Researcher: The target is an acylphosphatase from Bacillota, and the site is an exposed strand with a neighbouring helix. The binder is a nanobody, and numbering runs sequentially along each chain, without an antibody scheme.

Target sequence: MMKRVNIEIFGRVQGVGFRYYSTQKANKLNISGWVTNRIDGSVEIDAQGEEKSIEKFIEWTKSGPSYARVDNINIKEKEIKDLENHEFNIR

Starting nanobody: QLQLVESGGGLVQAGGSMRLSCAASGFIAGFTVGWHRQAPGKQRELVAKIVETSIYYDDSVKGRFTISRDNTKNTVYLQMNSLKVEDTAVYYCAAERSGPGTWEFYWGQGTQVTVSS

Structure prediction before any mutation:
């Protein structure tokens, strides 16, 4: 079952490798989408993949990479996209 | 946005007791609340949580730790008895809430608990 989510991650989450490790994790889980740093200091992820993979990915984002301090995350389910490629990119 | 602040940590001798508190900046009724801990060099792990009327404990703390909540004070507690050196960790309060197509999760900043032999 495919699932798509938008994840907003707040805390000391920029400059700690969040985007890099998100890409590594997403590739291992066959998740498509992107990760970006927002101007307000948060990290935003758009992720689409198999439901169990998305659940594992979300669980990882609760803590992130070892130097991150995640204070909270907000997740919204979104409508599945038809993707021409299945890459996960840093934006 | 909900903020969580832990207090009550410190140094305690093995066999001792300690009570942690977690003050929330807003109403926590309707949230699943819990405590996690992270020992040096280890991943953060669940210690205890309250899901509606159900309470869950990690096997390593059953019979020694008690989680409770006071919704009128928006506070979560962890009573820790018969403390062991291996209970040494930073303890984090957590709160989460699900709705249709949405999910929120919050961490506190953590409070250090150090159990000396």
């Amino acid at each position: 079952m495919m699932k798509r989510v938008n994840i907003e991650i707040f805390g000391r989450v920029q400059g700690v490798g969040f985007r890099y490790y998100s890409t590594q994790k997403a590739n291992k889980l066959n998740i498509s989408g992107w990760v970006t740093n927002r101007i307000d200091g948060s990290v935003e992820i758009d992720a689409q993949g198999e439901e169990k993979s998305i659940e594992k990915f979300i669980e990882w984002t609760k803590s992130g990479p070892s130097y991150a301090r995640v204070d909270n995350i907000n997740i919204k389910e979104k409508e599945i996209k038809d993707l021409e490629n299945h890459e996960f990119n840093i934006r | 946005q909900l903020q969580l602040v832990e207090s009550g940590g410190g140094l305690v001798q093995a066999g001792g007791s300690m009570r942690l508190s977690c003050a929330a900046s807003g109403f926590i009724a309707g949230f699943t609340v819990g405590w996690h801990r992270q020992a040096p060099g280890k991943q953060r792990e669940l210690v205890a949580k309250i899901v509606e009327t159900s309470i869950y404990y990690d096997d390593s703390v059953k019979g020694r730790f008690t989680i409770s909540r006071d919704n009128t004070k928006n506070t979560v507690y962890l009573q820790m008895n018969s403390l062991k050196v291996e209970d040494t960790a930073v303890y984090y309060c957590a709160a989460e809430r699900s709705g249709p197509g949405t999910w929120e999760f919050y961490w506190g900043q953590g409070t250090q608990v150090t159990v000396s032999s």

How do they meet?

Modeller: The binder's CDR3 loop and framework Trp107 pair backbone to backbone with the target strand from Asp71 to Endpoint residue Glu77, while side chains reach toward the helix. All structures and outcomes here are computed, and none is confirmed by experiment.

Researcher: Each trial mutates the best binder so far, the parent. What does Glu96→Leu + Glu104→Asp do in CDR3?

Modeller: Predicted binding is greatly reduced. In the parent, Glu96 forms a salt bridge with target Lys62, and Glu104 only grazes target Ile73 and Asn74. The variant cannot be placed reliably. Leucine's lack of charge is a plausible cause, though the mutations are not separated.

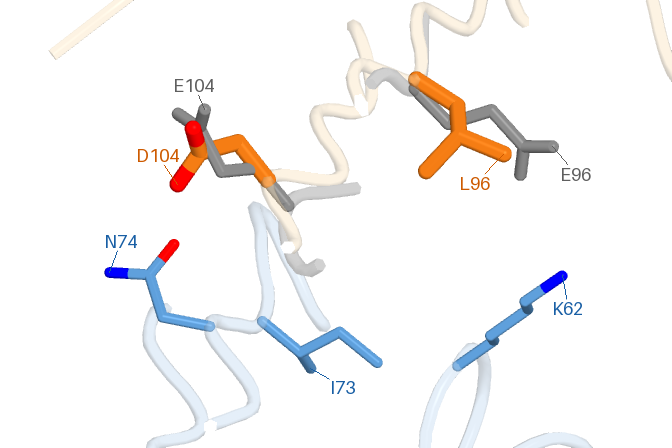
Glu96→Leu + Glu104→Asp is overlaid on the parent's pose, with old side chains gray, new ones orange, and target Lys62, Ile73 and Asn74 blue. Each close-up shows one of several predicted models, with close polar atoms joined by dashes; a bond that most other predictions lack is treated as absent in the text.

Researcher: What about Thr102→Ile + Phe105→Tyr, in the same loop?

Modeller: Computed binding goes down sharply. Thr102 lightly brushes target Ile75 and Lys76, whereas Phe105 rests against target Lys62 and Ile73 and pairs with the Ile73 backbone. Tyrosine's hydroxyl may fit poorly there, but without a dependable pose, either mutation could be responsible.

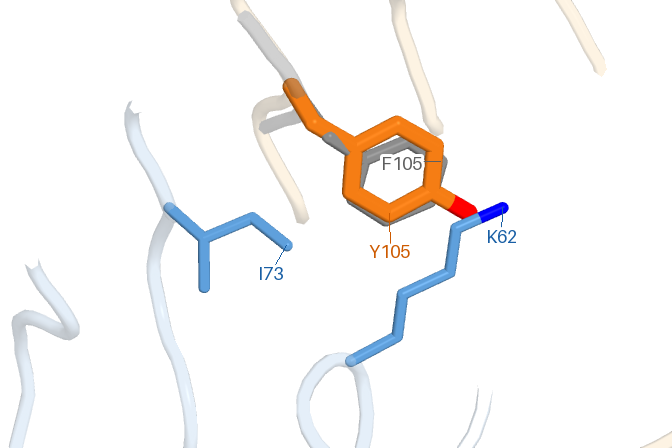
Phe105→Tyr is overlaid on the parent's pose beside target Lys62 and Ile73.

Researcher: And Glu96→Asp + Glu104→Lys?

Modeller: Predicted binding is reduced. Aspartate keeps the charge that pairs with target Lys62 but has less reach, while lysine reverses the charge beside target Ile73 and Asn74. Either might matter, and the new contacts are uncertain.

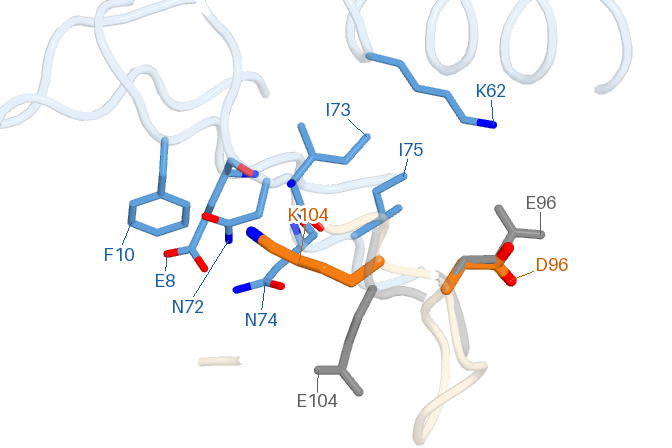
Glu96→Asp + Glu104→Lys is superimposed on the parent's pose, with target residues including Lys62, Ile73 and Asn74.

Researcher: How does Thr102→Asp + Phe105→Lys fare?

Modeller: Computed binding falls a long way, and no reliable pose emerges. A marginal threonine becomes acidic, and the ring lying against target Lys62 becomes a positive side chain. Lost packing and charge repulsion could both contribute.

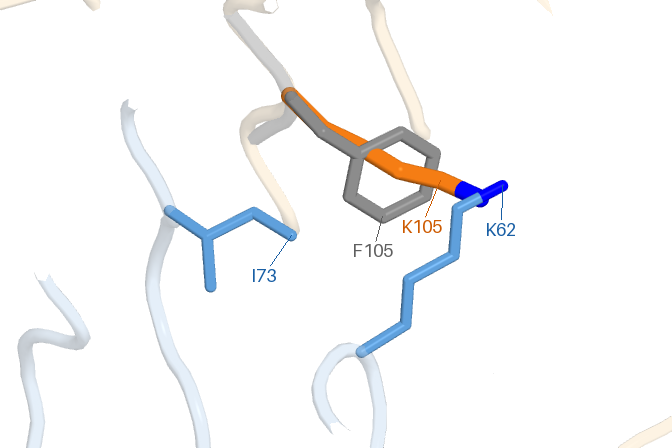
Phe105→Lys is laid onto the parent's pose near target Lys62 and Ile73.

Researcher: What happens with Phe105→Gln alone?

Modeller: Predicted binding is strongly reduced, leaving the binder's placement uncertain. Glutamine could in principle keep the backbone hydrogen bond to target Ile73, so the likely loss is the ring's hydrophobic contact with that residue and the carbon chain of target Lys62.

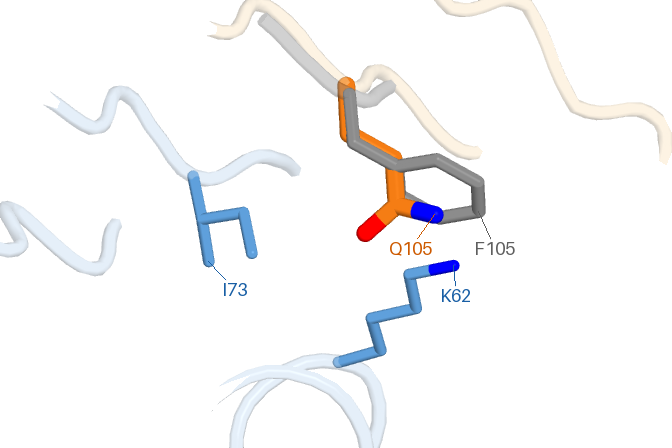
Phe105→Gln appears on the parent's pose with target Lys62 and Ile73.

Researcher: What does Ser98→Arg do in CDR3?

Modeller: Predicted binding is greatly improved. Serine has no steady contact with the target, but arginine forms a salt bridge with Glu55 on the target helix. Its length and positive charge appear to bring that acid within reach. This variant replaces the starting design as the parent.

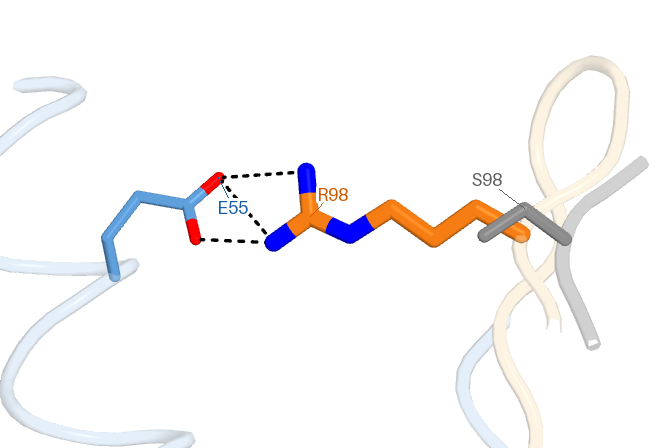
Ser98→Arg is shown with target Glu55.

Researcher: How about Arg98→Ser + Phe105→Leu?

Modeller: Computed binding drops steeply, with no trustworthy pose. Serine gives up the bridge to target Glu55, and leucine replaces the flat ring against target Lys62 and Ile73. Undoing the previous gain could be enough to explain this, so the trial says little about leucine itself.

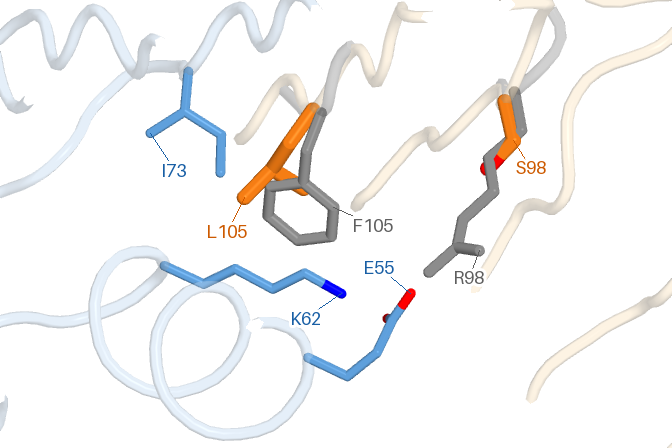
Arg98→Ser + Phe105→Leu is overlaid on the parent's pose near target Glu55, Lys62 and Ile73.

Researcher: And Gly101→Ile + Trp103→Phe, both in CDR3?

Modeller: Predicted binding is reduced. Ile101 keeps glycine's backbone hydrogen bond to target Glu77. Phe103 retains tryptophan's packing and backbone pairing with target Ile75, but trades contact with target Glu55 and Ile58 for Lys62. The cost could lie in that shift or in losing glycine's flexibility.

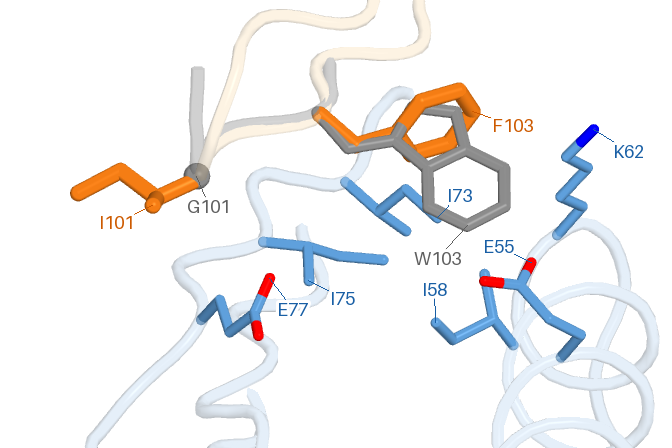
Gly101→Ile + Trp103→Phe is shown among target Glu55, Ile58, Lys62, Ile73, Ile75 and Glu77.

Researcher: What comes of Arg98→Tyr + Thr102→Val?

Modeller: There is a large fall in computed binding, and the new contacts cannot be assigned. Tyrosine cannot reproduce arginine's salt bridge with target Glu55. Valine resembles threonine in shape and replaces only a faint contact with target Ile75, so I suspect the lost charge, without ruling valine out.

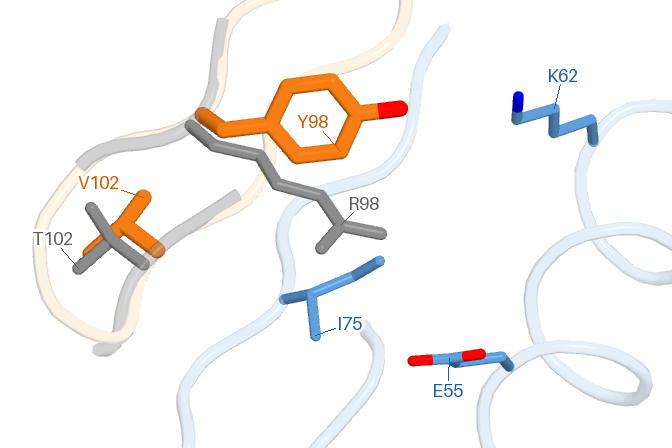
Arg98→Tyr + Thr102→Val is drawn with target Glu55, Lys62 and Ile75.

Researcher: What about Val51→Ser + Glu104→Asn?

Modeller: Computed binding goes up, and both mutations carry forward. Binder position 51, in CDR2, makes no stable target contact before or after. At 104, a glancing contact with target Ile73 and Asn74 becomes a hydrogen bond to Asn74. A neutral amide may suit this spot better than an acid, although Ser51 could contribute indirectly.

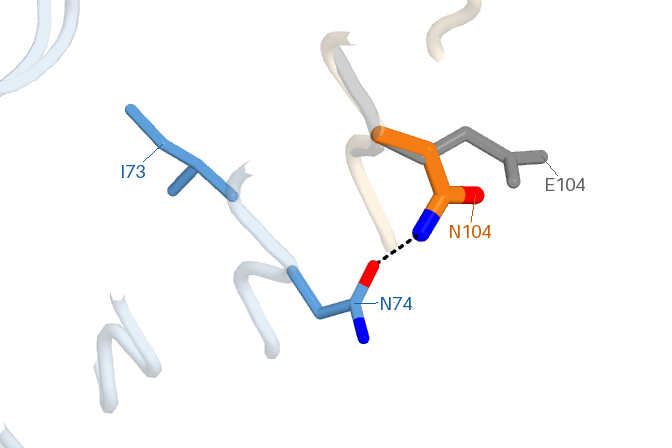
Glu104→Asn is shown beside target Ile73 and Asn74.

Researcher: How does Glu96→Tyr compare with that parent?

Modeller: Predicted binding is much reduced. The salt bridge to target Lys62 disappears, and tyrosine finds no steady contact in its place. Binder Arg98 also loses its bridge to target Glu55 and comes near the like charge of target Lys3. This suggests that Glu96 helps position the loop as a whole.

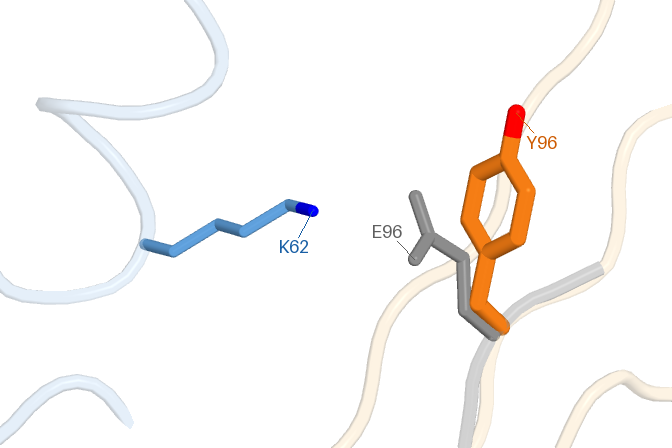
Glu96→Tyr is shown with target Lys62.

Researcher: And Trp103→Ile + Asn104→Gln?

Modeller: Predicted binding is improved, making this the parent. Ile103 keeps the packing and backbone bond with target Ile75 but gives up tryptophan's contacts with target Glu55 and Ile58. Gln104 loses the hydrogen bond to target Asn74, merely skimming it and Ile73. The contacts do not explain the gain. Isoleucine's preference for strand conformations might help, but neither mutation can be credited alone.

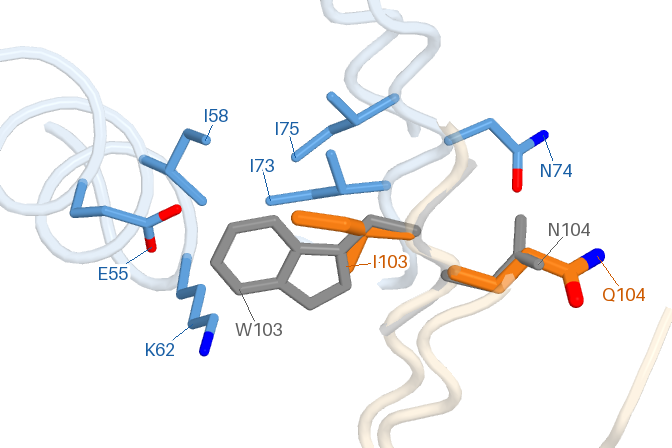
Trp103→Ile + Asn104→Gln is drawn with target Glu55, Ile58, Lys62, Ile73, Asn74 and Ile75.

Researcher: What does Arg98→Tyr + Phe105→Asp give?

Modeller: Computed binding goes far down, and the pose is unresolved. In this parent, Arg98 only brushes target Glu55, while Phe105 lies against target Lys62 and pairs with the backbone of target Ile73. Any attraction between aspartate and that lysine apparently cannot make up for replacing both the ring and the arginine.

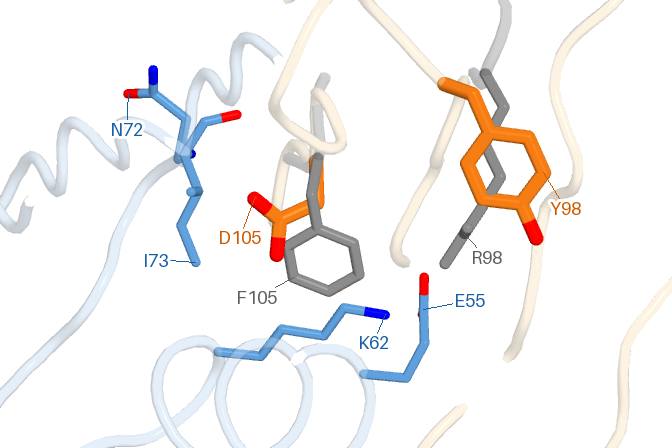
Arg98→Tyr + Phe105→Asp is laid onto the parent's pose with target Glu55, Lys62, Asn72 and Ile73.

Researcher: What about Phe105→Arg?

Modeller: Predicted binding is severely reduced, with no dependable placement. Arginine removes the ring from target Lys62 and would bring a like charge beside it. Since neutral glutamine also fares badly here, lost hydrophobic packing is the simpler shared explanation.

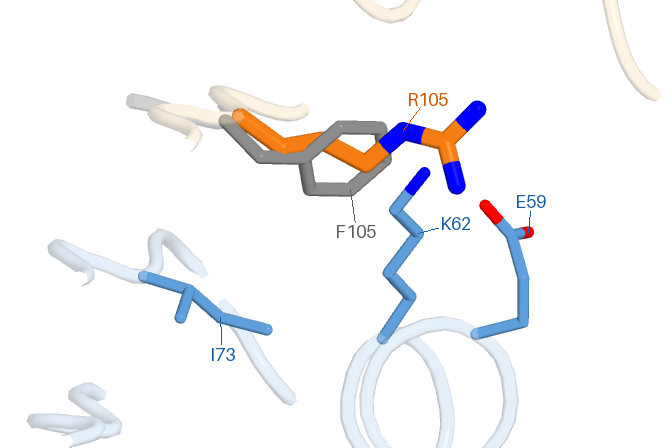
Phe105→Arg is superimposed on the parent's pose near target Glu59, Lys62 and Ile73.

Researcher: How does Gly101→Trp fare?

Modeller: Computed binding goes down. The backbone bond to target Glu77 persists, and tryptophan adds packing against that residue, so the contacts do not account for the loss. The loop may prefer glycine's conformational freedom, which would also fit the trial containing Ile101.

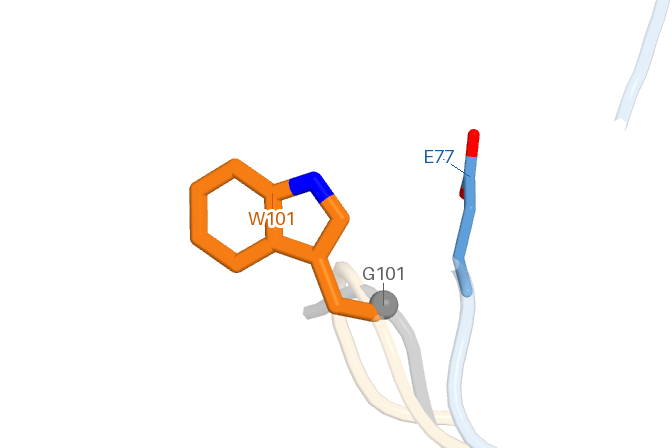
Gly101→Trp is shown beside target Glu77.

Researcher: And Ile103→Phe?

Modeller: Predicted binding is reduced. Phenylalanine keeps the packing and backbone bond with target Ile75 and adds contact with target Lys62, while binder Glu96 no longer sits near the like charge of target Glu59. Those changes look favorable and leave the result unexplained. A compact, beta-branched side chain may simply suit the paired strand better.

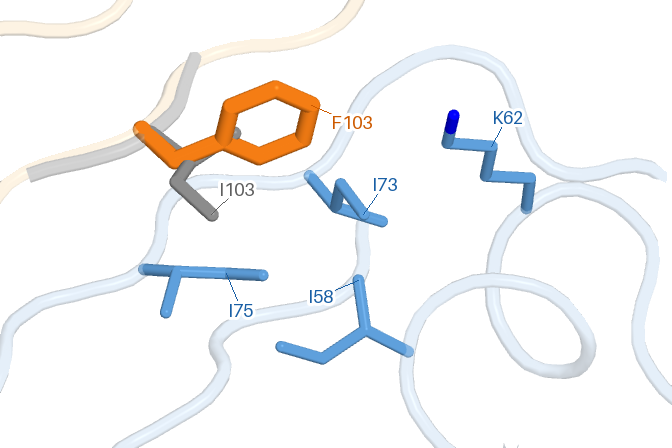
Ile103→Phe is drawn with target Ile58, Lys62, Ile73 and Ile75.

Researcher: Which design is best overall?

Modeller: The one carrying Val51→Ser + Ser98→Arg + Trp103→Ile + Glu104→Gln, whose predicted binding is greatly improved over the start.

Its sequence is: QLQLVESGGGLVQAGGSMRLSCAASGFIAGFTVGWHRQAPGKQRELVAKISETSIYYDDSVKGRFTISRDNTKNTVYLQMNSLKVEDTAVYYCAAERRGPGTIQFYWGQGTQVTVSS

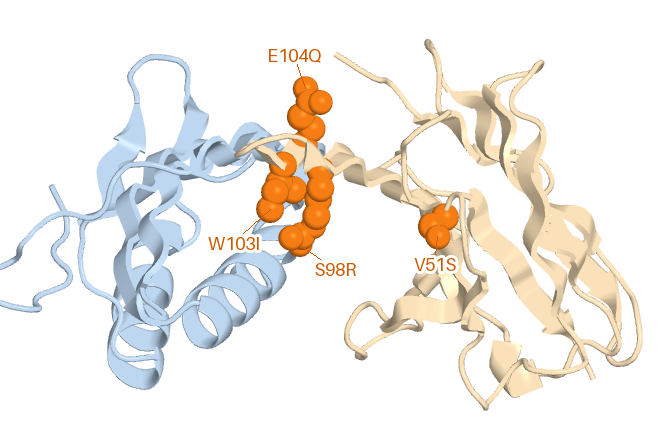
The whole final complex is shown with the target pale blue, the binder pale orange, and side chains that differ from the start as orange spheres.

Researcher: What does this target want from a binder?

Modeller: The predictions favor an extended segment paired with the target strand, in which binder Gly101, Ile103, Phe105 and Trp107 make backbone hydrogen bonds to target Glu77, Ile75, Ile73 and Asp71, respectively. Binder Tyr106 also rests on target Asn72, and Trp107 touches target Val70 and bonds to the backbone of target Lys62, though no trial varies either aromatic.

Toward the helix, they favor phenylalanine at binder position 105 to lie against target Lys62, and glutamate at 96 to pair with its charge. They also favor arginine at 98, near target Glu55, although that contact is faint in the final design. Along the binder's strand, they prefer glycine at 101 and isoleucine over phenylalanine at 103. A neutral amide at 104 is a more tentative choice, since it never changes alone.

The predictions argue against polar or charged replacements for binder Phe105, removing the charge at 96 or 98, and adding bulk at 101, even when that bulk makes extra contact.